# Side-chain changes in a minibinder against a bacterial phosphatase-domain protein

The target is a tyrosine-specific protein phosphatase domain-containing protein from a Candidatus Melainabacteria bacterium. The sequence used may represent just one domain.

Target sequence: MFAYDPTESTPNFRQIAAEIYCGGQPNDEGFKILKEKGIKTIINLREEPGQIAREKELVEQLGMKFLSVPMTPFQEPSEASIKQFLEVALHADSHPIFIHCLHGQDRTGAMVCIYRMEAHGHTFDLAYEEMVAGGFHKEFLNLRRAVLRFASRKGLVISKSELG

Starting binder, 83 residues: MLKLSEEEKKELRKKFRKYFGKNMTELKLQYILKMAESGNPSLWDDSFEELKFYLKKFVSDEVADEIIEFVKEIVFKRLKESQ

Structure prediction before any mutation:
């Protein structure tokens, strides 16, 4: 648990595991605070090219690594995008990581959910509960479908109450 | 607070309905609206920029600006009423 309130500089900021953090879009001071906290890698899920380019420059100038995995809220993330995300997020040399989109709720929640099932062996139900608690909006069926399909490919059991 | 009411959403849909076609589904509109309804004031400018980015995929710059201004008016009114 953090000793300070980062919501002014990094909205919806939360630690989900010892070296795994997520949230919404940090402002410039938010990135400095993340560097001071020892974050090594920023994973940006937003897709506007100008935002990505400006953030990459700032993040790298602060001495952190930057990964861009652009995702639209209107389609399922591709298997290639999920693979790209996991290749960095699972790599111990990348940790601690900070994963974000704009609000830290939907795209971020989906990728954290997938990370939990892959890296920590969480059941779908446990990972999805965390996703919802982080602010995921169940109406975004494309993102929900992505996490369900990932769980199915891993052979995980999915409760019917979590489907609906 | 910063969320659009059901009546405000209905007004938005009615005012801009003719600009939404088969590629602007109810789900996409709800997502755009939720992005604009950020509960964190530090994200408002960024939220409206991201909203415009997505709207421009389906409507002209001018129509996107009209939608953005309509949403801004709702948000400003909501803030004034909550004071």
């Amino acid at each position: 648990m953090f000793a300070y309130d980062p919501t002014e500089s990094t909205p919806n900021f939360r630690q989900i595991a010892a070296e795994i953090y997520c949230g919404g879009q940090p402002n410039d001071e938010g990135f400095k605070i993340l560097k001071e906290k020892g974050i090594k890698t920023i994973i940006n899920l937003r897709e506007e090219p100008g935002q990505i380019a400006r953030e990459k420059e700032l993040v790298e100038q602060l001495g952190m690594k930057f990964l861009s995995v652009p995702m639209t809220p209107f389609q399922e993330p591709s298997e290639a995008s999920i693979k790209q995300f996991l290749e960095v997020a699972l790599h111990a040399d990348s940790h601690p990581i900070f994963i974000h989109c704009l609000h830290g709720q939907d795209r971020t929640g989906a990728m954290v959910c997938i990370y939990r099932m892959e890296a920590h062996g969480h059941t779908f139900d446990l990972a999805y509960e965390e996703m919802v608690a982080g602010g995921f909006h169940k109406e975004f069926l494309n993102l929900r479908r992505a996490v369900l399909r990932f769980a199915s490919r891993k052979g995980l059991v999915i409760s019917k109450s979590e489907l609906g | 607070m910063l969320k659009l009411s059901e009546e405000e959403k209905k007004e938005l849909r009615k005012k801009f309905r003719k600009y939404f076609g088969k590629n602007m589904t109810e789900l996409k509109l709800q997502y755009i609206l939720k992005m604009a309804e950020s509960g964190n004031p530090s994200l408002w400018d960024d939220s409206f920029e991201e909203l415009k980015f997505y709207l421009k995929k389906f409507v002209s710059d001018e129509v996107a600006d009209e939608i953005i201004e309509f949403v801004k008016e709702i948000v400003f009114k909501r803030l004034k009423e909550s004071q």

The site consists mostly of loops. It includes the target's basic Arg46 and Arg107, acidic Glu47 and Glu48, nonpolar Pro73, Phe74, Leu102 and Phe140, and two histidines, His103 and His137. The binder meets it with helices 2 and 3. All structures and binding effects here are computed predictions, with no measurements behind them. Each round modifies the working design, meaning the best one so far.

## Round 1: L43Y

Leu43, on binder helix 3, rests against target Pro11. For this binder, L43Y is predicted to hinder binding. The variant has no reliable docked position, so its contacts are unknown. A larger ring with a polar tip may fit poorly where leucine sits. The starting binder remains the working design.

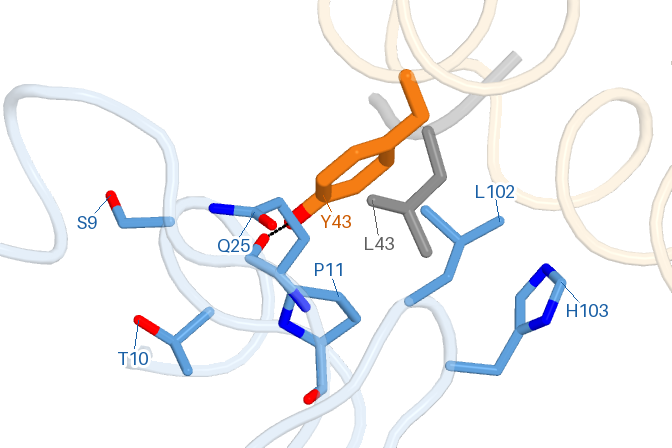
L43Y near target Pro11, Leu102 and His103, with the old side chain gray, the new one orange and target residues blue. Only one of the repeated predictions is pictured each time, with dashes for its possible hydrogen bonds; only those that persist from model to model count as bonds in the text.

## Round 2: E50K

Glu50, on binder helix 3, forms salt bridges with target Arg46 and Arg107 and touches Leu102. Predicted binding with E50K worsens sharply. No convincing complex emerges, probably because a positive charge now faces two arginines. Glu50 stays.

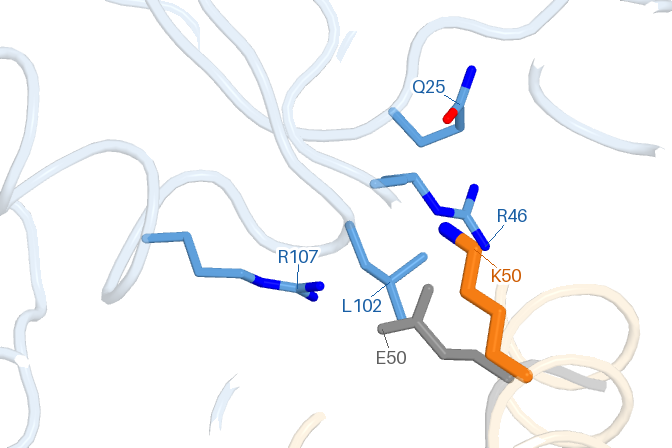
E50K with target Arg46, Leu102 and Arg107.

## Round 3: F53R

Phe53, on binder helix 3, lies across target Glu47, Glu48 and Pro49. Compared with the working design, the binder carrying F53R shows a large loss of predicted affinity. Its placement is uncertain. Arginine would seem to suit the glutamates, but a flat ring against this stretch may matter more than charge. The change is dropped.

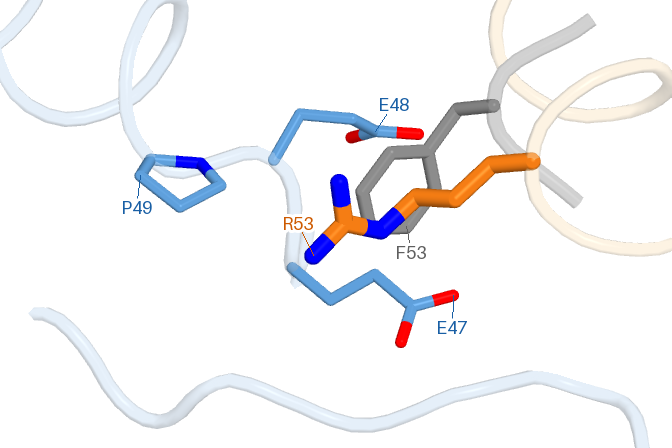
F53R with target Glu47, Glu48 and Pro49.

## Round 4: K34V + E50N

Lys34, on binder helix 2, touches target His137 and Phe140, while binder Glu50 pairs with the two arginines. For this binder, K34V + E50N is expected to hinder binding. The variant cannot be placed with confidence. Losing the charge at position 50 is a plausible cause, though this round cannot separate the two changes. Neither is kept.

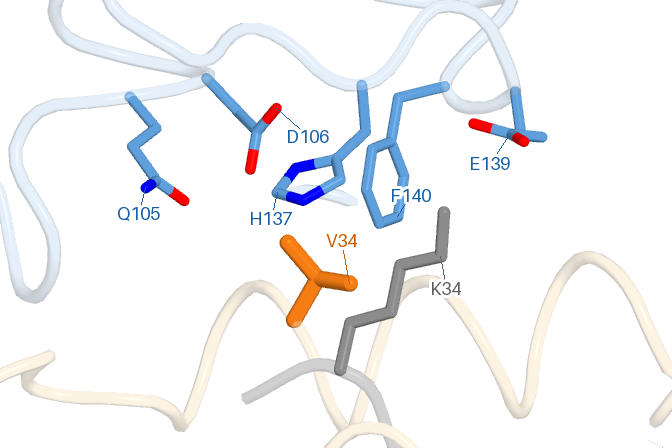
K34V with target Asp106, His137 and Phe140.

## Round 5: S42R

Ser42, on binder helix 3, only grazes target Glu8. Modelled binding with S42R improves. Arg42 lies against Glu8 and hydrogen-bonds to its backbone, so the longer side chain probably bridges a gap that serine cannot. Elsewhere, binder Gln30 gains contact with target Glu139, and binder Ser47 hydrogen-bonds to target His103. S42R enters the working design.

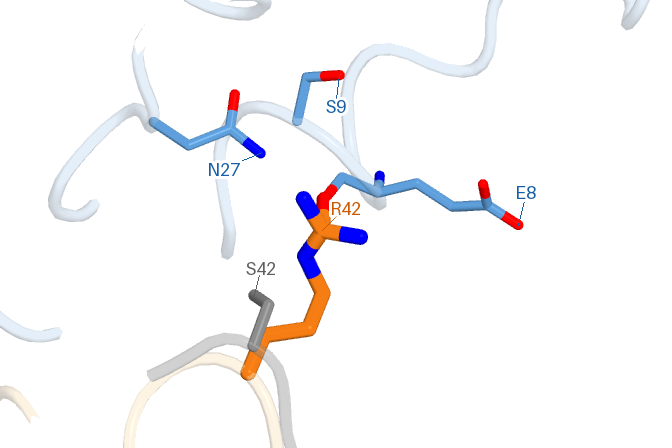
S42R with target Glu8, Ser9 and Asn27.

## Round 6: Y31R + E50D

Tyr31, on binder helix 2, nestles against target Pro73, Phe74 and Phe140, and binder Glu50 still bridges Arg46 and Arg107. Relative to the working design, the binder carrying Y31R + E50D shows a steep loss of computed affinity. No dependable binding arrangement is found. Arginine puts a charge into a nonpolar cluster, and aspartate may be too short for both salt bridges. Either could be responsible, and both are dropped.

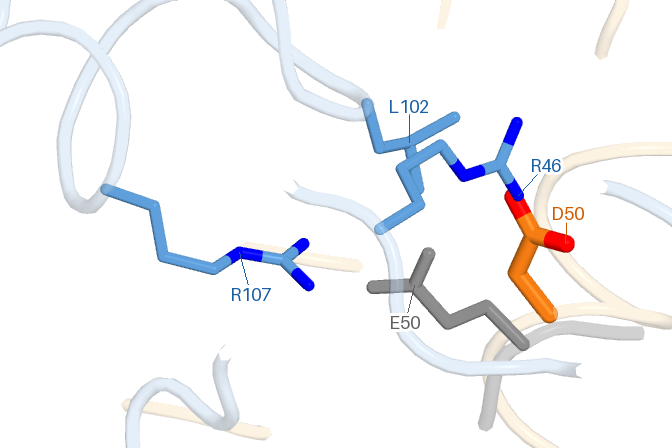
E50D with target Arg46, Leu102 and Arg107.

## Round 7: L27F + K34Q

Leu27, on binder helix 2, touches target Phe74. Binder Lys34 now contacts target His103, His137 and Phe140, with a hydrogen bond to His103 and a salt bridge to Asp106. For this binder, L27F + K34Q is predicted to be roughly binding-neutral.

Phe27 makes no lasting contact, Gln34 keeps only His137 and Phe140, and binder Asn40 picks up target Pro11. The lysine's polar bonds may be dispensable, although the two changes could offset each other. The working design is unchanged.

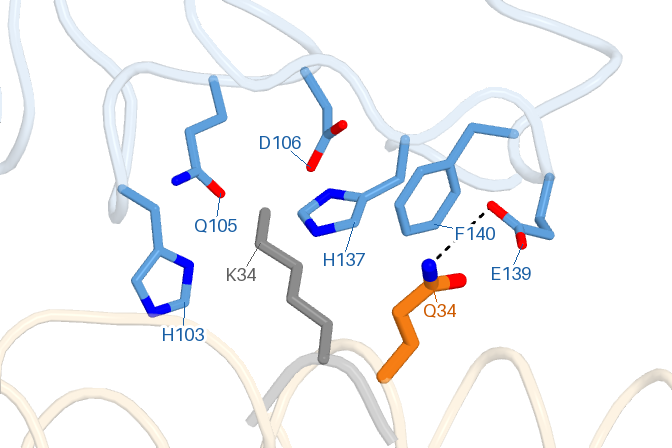
K34Q with target His103, Asp106, His137 and Phe140.

## Round 8: F53R

Binder Phe53 still covers target Glu47, Glu48 and Pro49, now in a design containing Arg42. Computed binding with F53R worsens greatly. As in round 3, the complex is poorly defined, which strengthens the inference that this surface prefers a ring to a flexible cation. Phe53 stays.

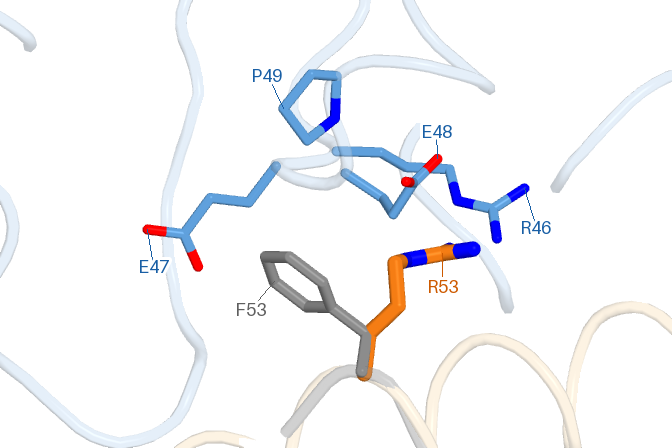
F53R with target Arg46, Glu47, Glu48 and Pro49.

## Round 9: Y54D

Tyr54, on binder helix 3, hydrogen-bonds to target Glu47 and Arg107 and leans on Pro73 and Phe74. Against the working design, the binder carrying Y54D shows a gain in predicted affinity.

Asp54 keeps only the Phe74 contact and sits near the like-charged Glu47, so its own contacts do not explain the result. Removing the bulky ring may let the helices settle differently: binder Glu37 now hydrogen-bonds to target His137, binder Arg42 to the backbone of target Gln25, and binder Leu43 reaches target Leu102. Y54D is carried forward.

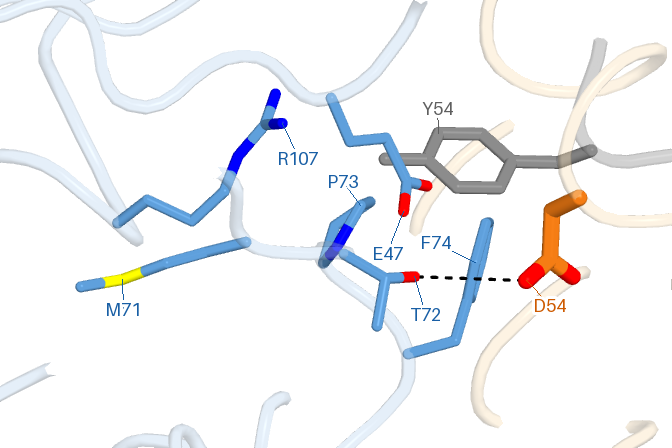
Y54D with target Glu47, Pro73, Phe74 and Arg107.

## Round 10: D46Y

Asp46, on binder helix 3, forms a salt bridge with target Arg46 and also presses against it and Leu102. For this binder, D46Y is predicted to hinder binding severely. The variant finds no trustworthy position on the target. Tyrosine removes the charge and adds bulk, both likely to disturb this pairing. Asp46 stays.

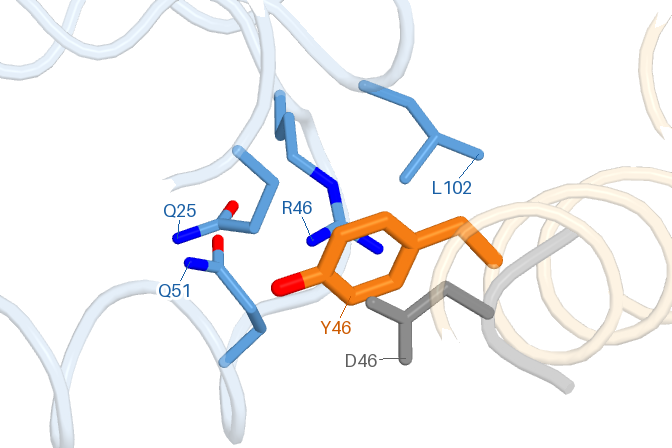
D46Y with target Gln25, Arg46 and Leu102.

## Round 11: E37G

Glu37, on binder helix 2, hydrogen-bonds to target His137. Modelled binding with E37G worsens drastically, and the docking is uncertain. Glycine removes that bond, but it also tends to destabilize helices, which may be the larger cost. The change is dropped.

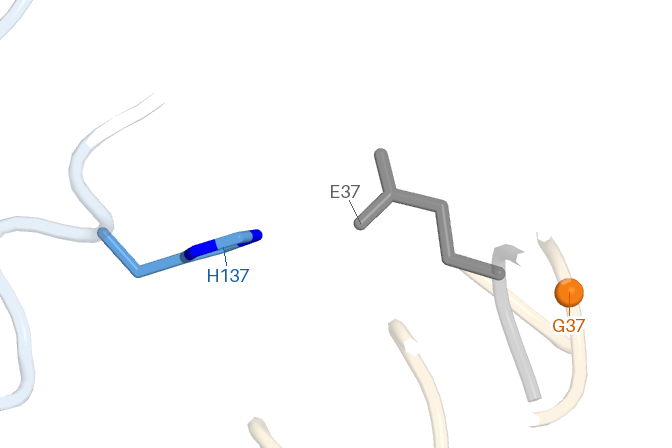
E37G with target His137.

## Round 12: K34V

Binder Lys34 touches target His103 and His137 and forms a salt bridge with Asp106. In comparison to the working design, the binder carrying K34V shows a gain in computed affinity.

Val34 contacts both histidines and adds Phe140. A compact nonpolar group probably suits these rings well enough to outweigh the lost salt bridge. Binder Glu37 also loses its bond to target His137, so that bond appears nonessential. The result points to E50N as the liability in round 4, though the surrounding design has since changed. K34V joins the working design.

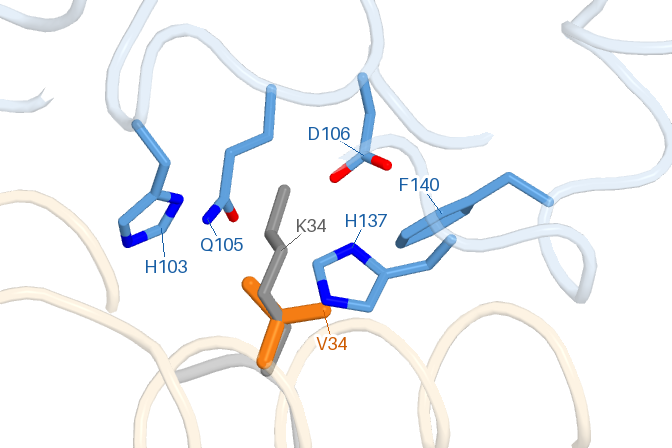
K34V with target His103, Asp106, His137 and Phe140.

## Round 13: D46Q

Binder Asp46 retains its salt bridge to target Arg46 and its contact with Leu102. For this binder, D46Q is expected to hinder binding greatly. Gln46 still touches Leu102 and hydrogen-bonds to Arg46, but the ion pair is gone, and binder Leu51 loses target Phe74. Together with D46Y, this suggests that the position needs a negative charge. Asp46 stays.

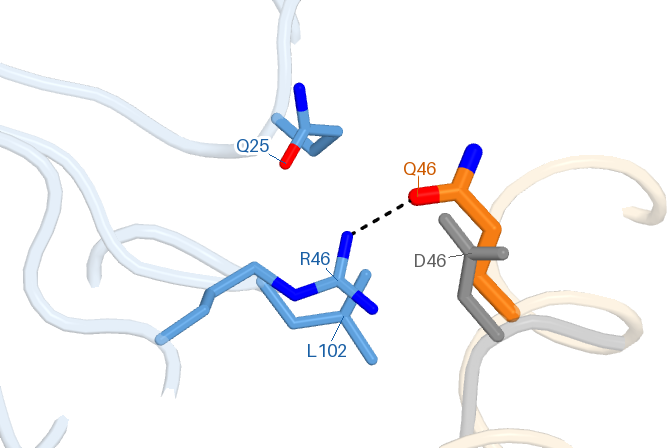
D46Q with target Gln25, Arg46 and Leu102.

## Round 14: Q30I

Gln30, on binder helix 2, lies against target Glu139 and Phe140. Predicted binding with Q30I worsens sharply. Ile30 touches the same two residues, but binder Leu27 loses target Phe140, and binder Asp46 no longer presses against target Arg46. The branched side chain may shift the binder, though the contacts hardly account for so large an effect. Gln30 stays.

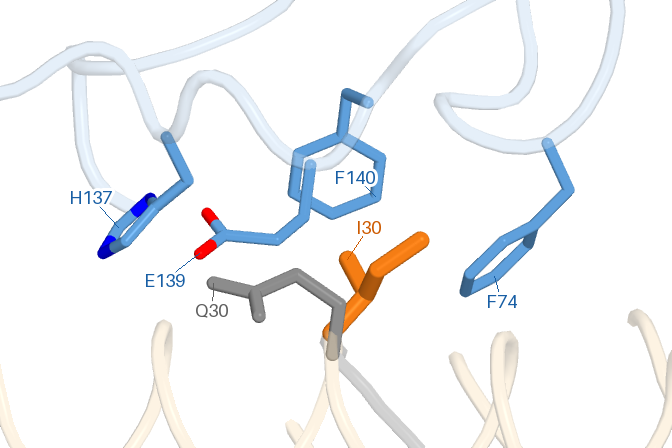
Q30I with target Glu139 and Phe140.

## Round 15: R42H + F53W

Binder Arg42 hydrogen-bonds to the backbone of target Glu8, and binder Phe53 covers target Glu47, Glu48 and Pro49. Compared with the working design, the binder carrying R42H + F53W shows a loss of modelled affinity.

Trp53 keeps the same partners, while His42 holds no stable contact. Binder Leu43 also loses target Leu102, and binder Ser47 its bond to target His103. Histidine's shorter reach is a likely cause, but the tryptophan may contribute. Neither change is kept.

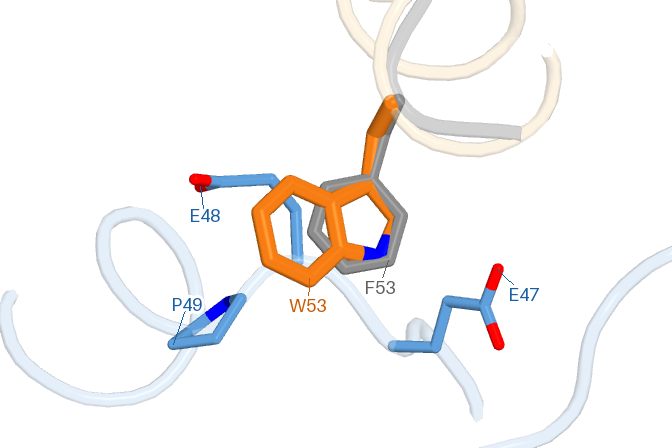
F53W with target Glu47, Glu48 and Pro49.

## Round 16: M24Q + F53Y

Met24, on binder helix 2, only brushes target Phe74, and binder Phe53 sits over target Glu47, Glu48 and Pro49. For this binder, M24Q + F53Y is predicted to help binding.

Gln24 hydrogen-bonds to the backbone of Phe74, Tyr53 preserves the ring's contacts, and binder Glu50 gains a backbone hydrogen bond with target Glu48. The new amide may anchor the loop, and tyrosine may suit its acidic surroundings, but their contributions cannot be separated. Both are kept.

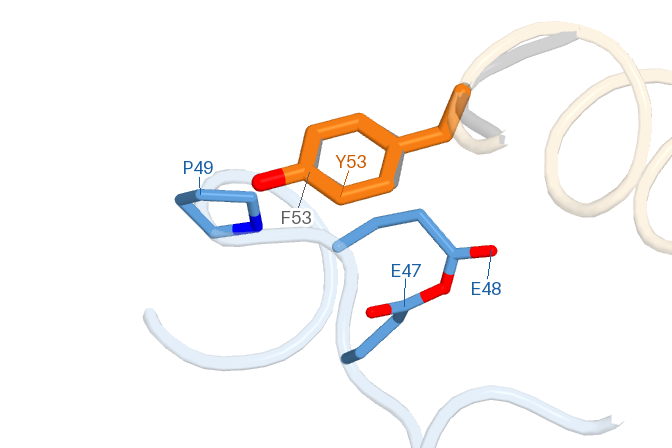
F53Y with target Glu47, Glu48 and Pro49.

## The final design

The best design overall carries M24Q + K34V + S42R + F53Y + Y54D. Its interface is modelled with confidence, and it is predicted to bind far better than the starting binder.

Final sequence: MLKLSEEEKKELRKKFRKYFGKNQTELKLQYILVMAESGNPRLWDDSFEELKYDLKKFVSDEVADEIIEFVKEIVFKRLKESQ

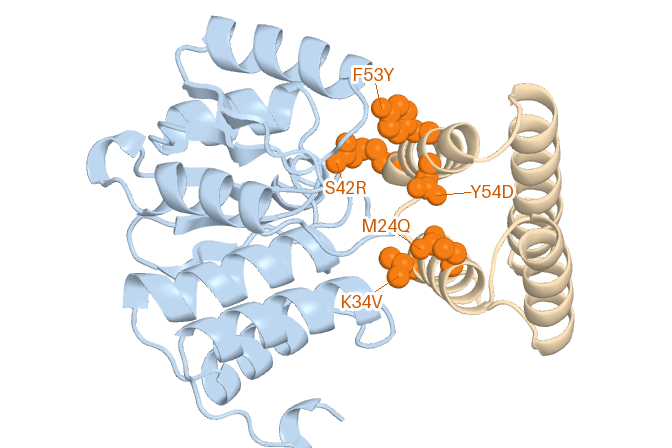
The final complex, with the target pale blue, the binder pale orange and side chains that differ from the start as orange spheres.

## What this target wants from a binder

The predictions favor acidic side chains at binder positions 46 and 50, facing target Arg46 and Arg107. Every design that replaces Asp46 or Glu50 fares worse. They also favor an aromatic ring at binder position 53, over target Glu47 to Pro49, with binder Lys57 supplying a salt bridge to Glu47.

On helix 2, the modelled interface rests on binder Leu27, Gln30, Tyr31 and a compact Val34, which together cover target Pro73, Phe74, His103, His137 and Phe140. At the edges, binder Arg42 and Gln24 reach target backbone, though glutamine is tested only alongside F53Y. At binder position 54, aspartate is favored over tyrosine for reasons that remain unclear.

The predictions argue against tyrosine at binder position 43, isoleucine at 30 and glycine at 37. Above all, they disfavor removing or reversing the charges that face the target's arginines, or trading the ring at binder position 53 for arginine simply because glutamates lie nearby.